Q: The target is a UPF0158 family protein from an unclassified Psychrosphaera, possibly a single domain of it: MIIDLDEIINAVEFVSASHVFDNEAYINRKSGDIIYIGDLIDEPAPSDLNEAGKYLQIPTKRALDLGKRLALDFTALNMPDKSGYILSVFSRSGAYERFKTLLDNRGQTENWYAYENNKIKVAVIDWCKANSINYT

The starting binder is a nanobody: DVQLVESGGGVVQPGGSLRLSCVASGYGYRFSVMGWYRQAPGKEREKVAHIFNEFLTTYADSAKGRFTISRDESKNTVYLQMNSLRPEDTAAYYCRAADSEDDKEYWGQGTLVTVSS

Structure prediction before any mutation:
Amino acid sequence: MIIDLDEIINAVEFVSASHVFDNEAYINRKSGDIIYIGDLIDEPAPSDLNEAGKYLQIPTKRALDLGKRLALDFTALNMPDKSGYILSVFSRSGAYERFKTLLDNRGQTENWYAYENNKIKVAVIDWCKANSINYT
Amino acid sequence: DVQLVESGGGVVQPGGSLRLSCVASGYGYRFSVMGWYRQAPGKEREKVAHIFNEFLTTYADSAKGRFTISRDESKNTVYLQMNSLRPEDTAAYYCRAADSEDDKEYWGQGTLVTVSS
């Protein structure tokens, strides 16, 4: 089966959306359908979700190393004078709020989201290859 | 500071339509999830619809088929198109937004929807 790459990317965004929602997503390895689970999803989880080999769990951005490291890499490239600041920011709670505030103050918000979107796509492609998922 | 401001509420007859809007104001934020909740008098607040980025939408059973959530390209405004309204849809409607990587969330002050003849 072949899965739309954008659908997989969207599932990564869903599972990464917020810790508040406990979002999960899975690829059914046979059908290629993506199953969404979380506090905002009324449909119950499939009863066979834990059956070995049947589902592949969609990773979070953090599991793909697209969290702190990505913010640090972006800062080093685009705001190198703030590299030390951002490193200290990610040692405390509220890190992404402070990072987003910095982006706004420097007019870097659109550049960041373009950078992040590209890195997510690359990481998802690599993940698909590592897990033998065919995509379009 | 981030603020969410709802609009579009009002009084409508059964079978009518309303479009709610919620504008997020503040610097530099794009929310990974925005959505709508409602609270009828004497009832608990309940989810209505959510949108993750511009792609994945979710609906409570009570809203499916009648309500549509959507979002503008800036991701700072979310809409709720409500069709085939019923008296049981009468409630205060609240906008909610949350950041992707933190547990921070924001709520609007609400807009009143009254469905009656």

With each chain numbered sequentially, where do they meet?

A: The binder's CDR2 covers a hydrophobic patch formed by target Phe14, Tyr36, Leu40 and Ile41, while framework lysines pair with target Asp42 and Glu43. CDR1 and CDR3 reach target Phe21 and a helical surface bearing Glu97, Lys100, Glu110 and Tyr113. All structures here are modeled, so every binding effect is a prediction rather than a measurement.

Q: What does Gly28Ile + Ala98Val + Ser100Val do to the binder?

A: Predicted affinity decreases. In CDR3, Val100 cannot make serine's hydrogen bond to the backbone of target Ser16, and Val98 simply keeps alanine's contact with target Phe21. Ile28 in CDR1 finds no lasting partner. The added hydrophobic bulk seems to buy little, though no single substitution can be blamed.

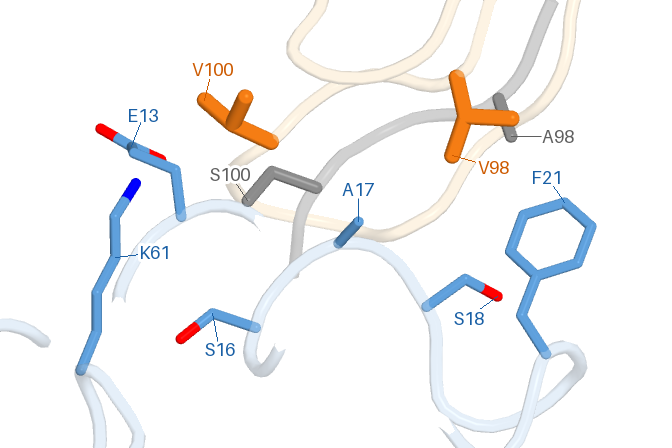
Ser100Val and Ala98Val are shown near target Ser16 and Phe21, with old side chains gray, new ones orange and target residues blue. Each close-up shows one of several predicted models, with close polar atoms joined by dashes; a bond that most other predictions lack is treated as absent in the text.

Q: And Gly28Ala alone?

A: It ranks about the same. Glycine only grazes target Asp104, Thr109 and Tyr113, and alanine's methyl group makes no stable contact.

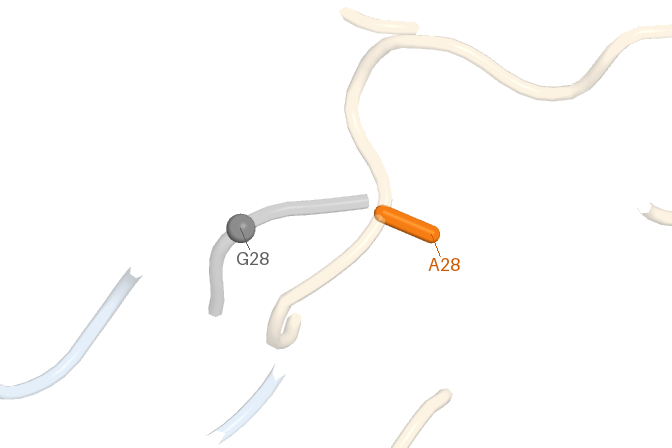
Gly28Ala is shown with the old binder laid onto the new pose and no target residue close enough to draw.

Q: What about Ser100Arg?

A: Predicted affinity is essentially unchanged. Arginine trades the hydrogen bond to target Ser16 for salt bridges with Glu13 and Glu116, a hydrogen bond to Asn117 and packing against Tyr113. It also approaches target Lys61, where repulsion may offset those gains.

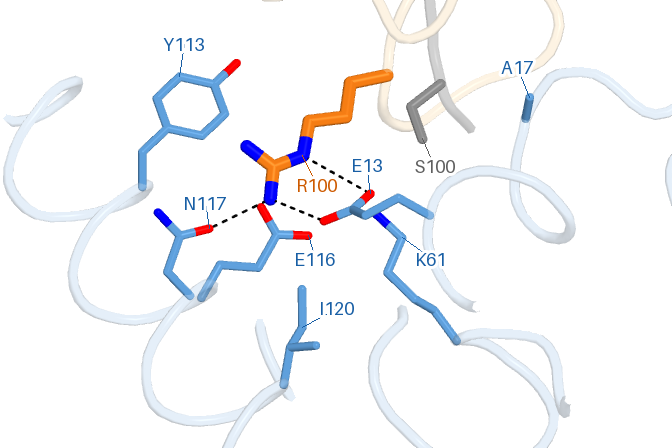
Ser100Arg is shown with target Glu13, Lys61, Tyr113, Glu116 and Asn117.

Q: How does Leu56Tyr + Glu101Leu + Asp103Tyr fare?

A: The predicted effect is neutral. Tyr56 in CDR2 keeps leucine's contacts with target Phe14 and Tyr36 and adds Ile41. In CDR3, Leu101 retains target Tyr96 and extends to Lys61, Arg62 and Gly67, while Tyr103 rests on target His19 where aspartate only brushed Val20. The contacts do not explain why this extra packing brings no gain.

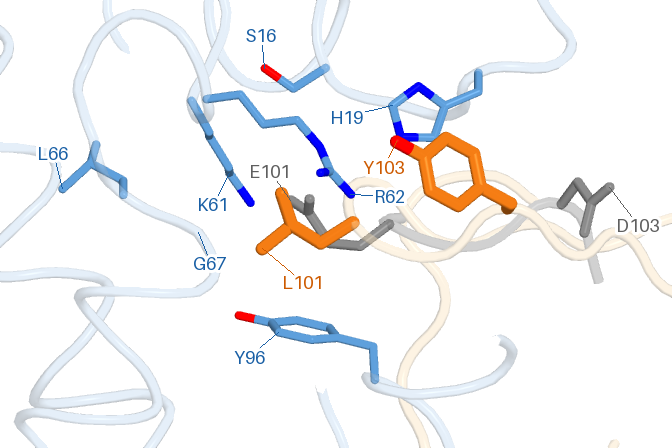
Glu101Leu and Asp103Tyr are shown with target His19, Lys61, Arg62 and Tyr96.

Q: And Tyr29Val + Leu56Glu + Glu101Ser?

A: This mutant is predicted to bind more weakly. Val29 in CDR1 loses tyrosine's packing against target Glu97 and Lys100, and Glu56 leaves target Phe14 and Tyr36. Ser101 swaps contact with target Tyr96 for hydrogen bonds to Lys61 and Glu116. The new polar contacts apparently cannot replace the lost packing.

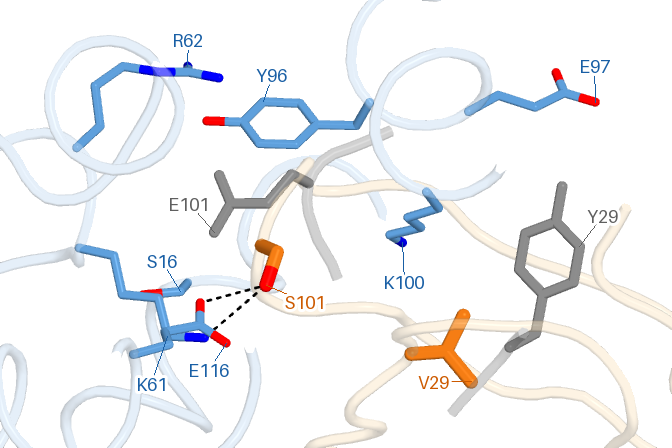
Glu101Ser and Tyr29Val are shown with target Lys61, Tyr96, Glu97, Lys100 and Glu116.

Q: What happens with Arg30Glu + His50Trp + Leu56Ser?

A: It ranks far worse. Reversing the charge at CDR1 position 30 removes a salt bridge to target Glu110 and most of the contact with Tyr113. Small, polar Ser56 gives up leucine's aromatic packing. Trp50 in CDR2 keeps target Leu40 and gains Phe21, but binder Phe52 and Val33 lose those respective partners, suggesting crowding. Any of the three could contribute.

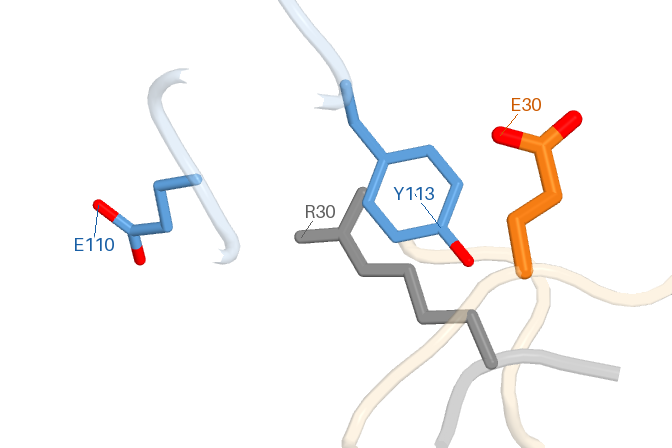
Arg30Glu is shown with target Glu110 and Tyr113.

Q: What of Gly28Leu + Phe52Tyr + Leu56Asn?

A: The predicted effect is negative. Tyr52 in CDR2 retains target Phe14 and Ala17 and hydrogen-bonds to Asn23, but loses Leu40. Asn56 turns from target Phe14 and Tyr36 to Asn10, and Leu28 hardly reaches the target. Poorer coverage of the hydrophobic patch is a plausible cause.

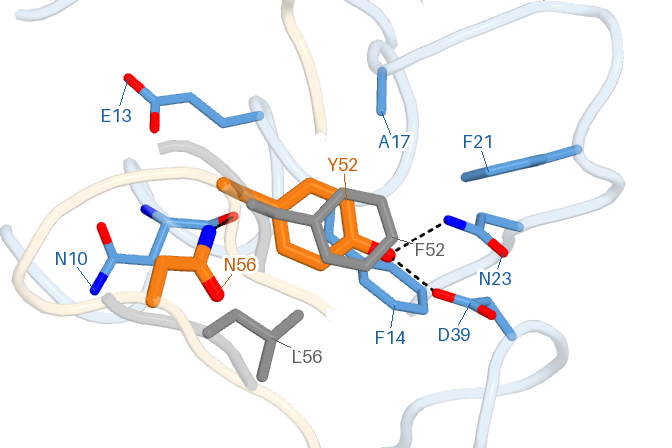
Phe52Tyr and Leu56Asn are shown with target Asn10, Phe14, Ala17 and Asn23.

Q: And Thr58Ile?

A: Predicted affinity increases, and this mutant replaces the starting sequence as the working design. Threonine at this CDR2 position contacts only target Ile41, whereas isoleucine also reaches Phe14 and Leu40. Binder His50 gains contact with target Phe21 too. This substitution stands alone and earns the credit, probably because a larger side chain without a hydroxyl better suits the nonpolar patch.

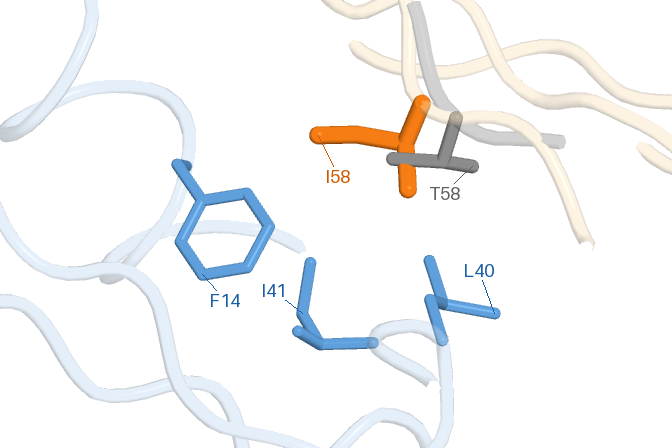
Thr58Ile is shown with target Phe14, Leu40 and Ile41.

Q: On that background, what does His50Thr + Phe52Met + Asp102Asn do?

A: It is predicted to bind far worse. Thr50 keeps target Leu40 but loses Phe21, and Met52 keeps target Phe14 but loses Ala17 and Leu40. In CDR3, Asn102 meets target Tyr96, where aspartate only skimmed Ser18 and His19. Removing both CDR2 rings likely leaves the hydrophobic surface poorly filled, although their effects cannot be separated.

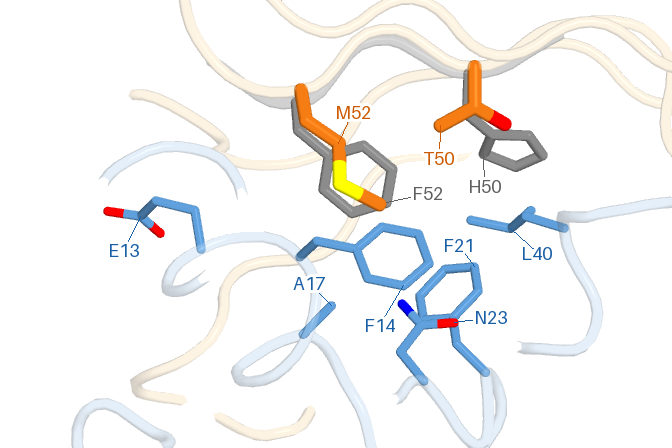
Phe52Met and His50Thr are shown with target Phe14, Ala17, Phe21 and Leu40.

Q: How about Leu56Val + Asp99Leu + Ser100Asp?

A: Predicted affinity holds steady. Val56 preserves packing against target Phe14 and Tyr36 and adds Asn10. In CDR3, Leu99 lies against target Glu97 and loses the salt bridge to Lys100. Binder Asp100 leaves target Ser16 and Lys61 to take over that bridge, which may compensate.

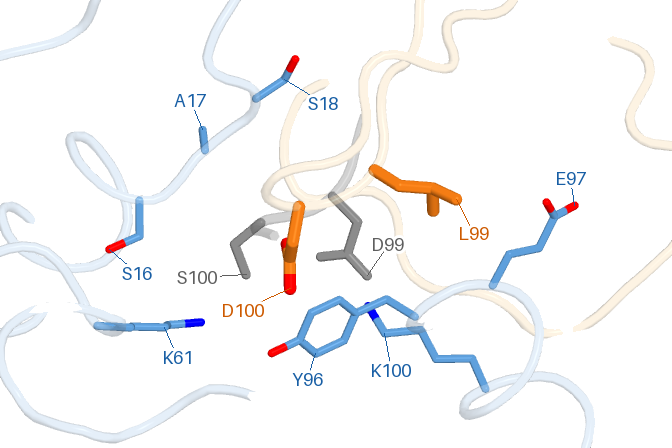
Ser100Asp and Asp99Leu are shown with target Ser16, Lys61, Glu97 and Lys100.

Q: And Arg96Val?

A: It ranks about level with the working design. Valine loses arginine's contact with target Phe21, suggesting that this CDR3 contact is dispensable.

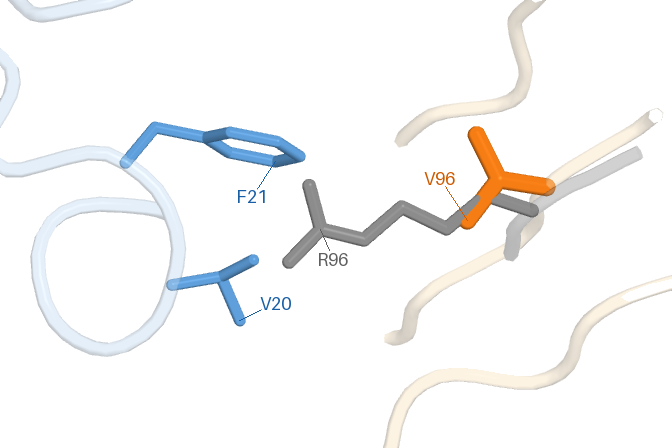
Arg96Val is shown with target Val20 and Phe21.

Q: What does Val33Leu + Asp99Ile + Ser100Asp give?

A: Predicted affinity decreases. Leu33 in CDR1 still contacts target Phe21, but binder His50 no longer does. Ile99 drops the salt bridge to target Lys100, which binder Glu101 picks up while nearing target Glu116. Asp100 now pairs with target Lys61 but sits close to Glu13. Disturbed packing and repulsion between acids may both matter.

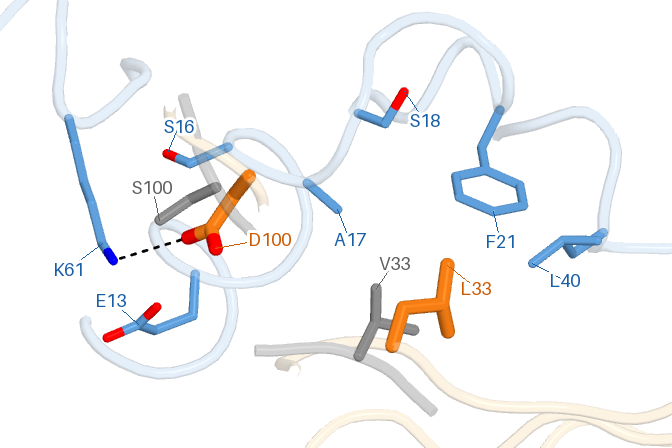
Ser100Asp and Val33Leu are shown with target Glu13, Phe21 and Lys61.

Q: What about Tyr27His?

A: The predicted effect is negligible. Histidine in CDR1 settles against target Asp104, which tyrosine only grazes, but the working design stays as it is.

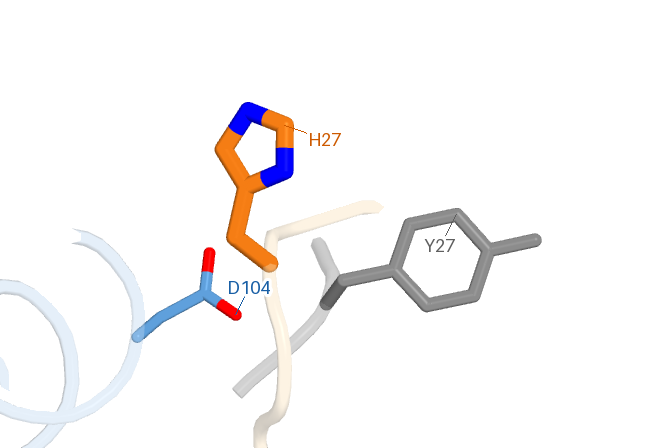
Tyr27His is shown with target Asp104.

Q: And Asn53Arg + Glu54Leu + Asp99Glu?

A: This mutant is predicted to bind more tightly and becomes the working design. In CDR2, Asn53 contacts only target Glu13, whereas Arg53 forms salt bridges with Glu13 and Glu116, lies against Tyr113 and hydrogen-bonds to Asn117, despite nearby Lys61. Leu54 replaces an unengaged acid and packs against target Glu13. Glu99 preserves the bridge to target Lys100, and binder Asp102 gains hydrogen bonds to the backbone of target Ala95 and Tyr96.

A better charge match is a plausible explanation, but arginine cannot take sole credit. It reaches the same partners from binder position 100 without a predicted gain.

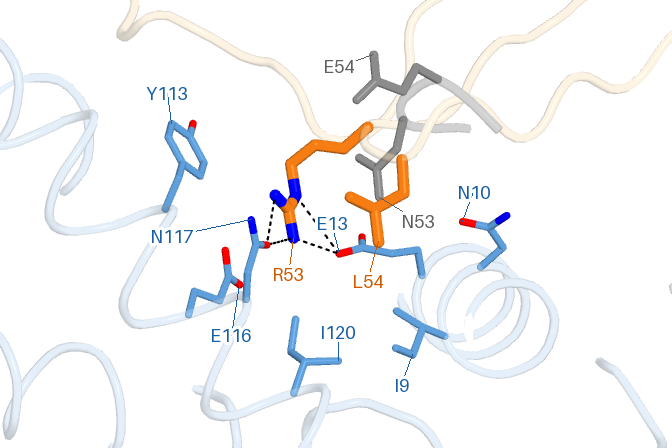
Asn53Arg and Glu54Leu are shown with target Glu13, Tyr113, Glu116 and Asn117.

Q: How does Tyr29Phe fare?

A: It is predicted to bind about equally well and is not carried forward. Tyrosine now rests on target Thr109, and phenylalanine adds Lys100 and Tyr113. The hydroxyl appears unnecessary.

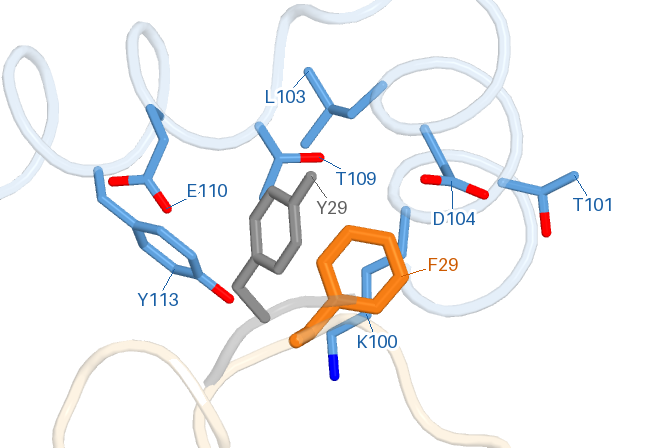
Tyr29Phe is shown with target Lys100, Thr109 and Tyr113.

Q: Which design ranks best overall?

A: The one carrying Asn53Arg + Glu54Leu + Thr58Ile + Asp99Glu, which ranks far better than the start and has a confidently predicted interface: DVQLVESGGGVVQPGGSLRLSCVASGYGYRFSVMGWYRQAPGKEREKVAHIFRLFLTIYADSAKGRFTISRDESKNTVYLQMNSLRPEDTAAYYCRAAESEDDKEYWGQGTLVTVSS

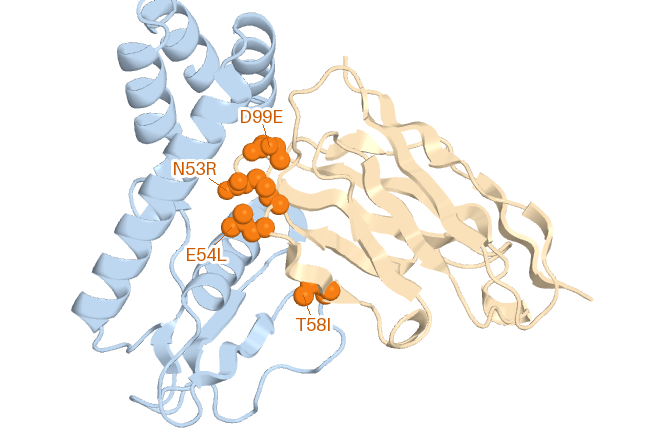
The final complex is shown with the target pale blue, the binder pale orange and side chains that differ from the start as orange spheres.

Q: What does this target want from a binder?

A: The predictions favor a nonpolar CDR2 face over target Phe14, Tyr36, Leu40 and Ile41. Binder Ile58 has the clearest support. Combined substitutions suggest keeping His50 and Phe52, with Val33 beside target Phe21. Leucine, valine and tyrosine all appear acceptable at binder position 56, whereas every mutant with glutamate, serine or asparagine there ranks worse.

Around that core, the predictions favor complementary charges: binder Arg53, with Leu54 beside it, facing target Glu13 and Glu116; binder Arg30 facing target Glu110; and a CDR3 acid such as Glu99 facing target Lys100. Framework Lys47 and Lys64 also form modeled salt bridges, though no mutant tests them.

They argue against thinning the hydrophobic core or bringing acids close to the target's glutamates. Extra contacts alone are not enough, since those added at binder positions 27, 29 and 100 by single substitutions leave predicted affinity about where it was.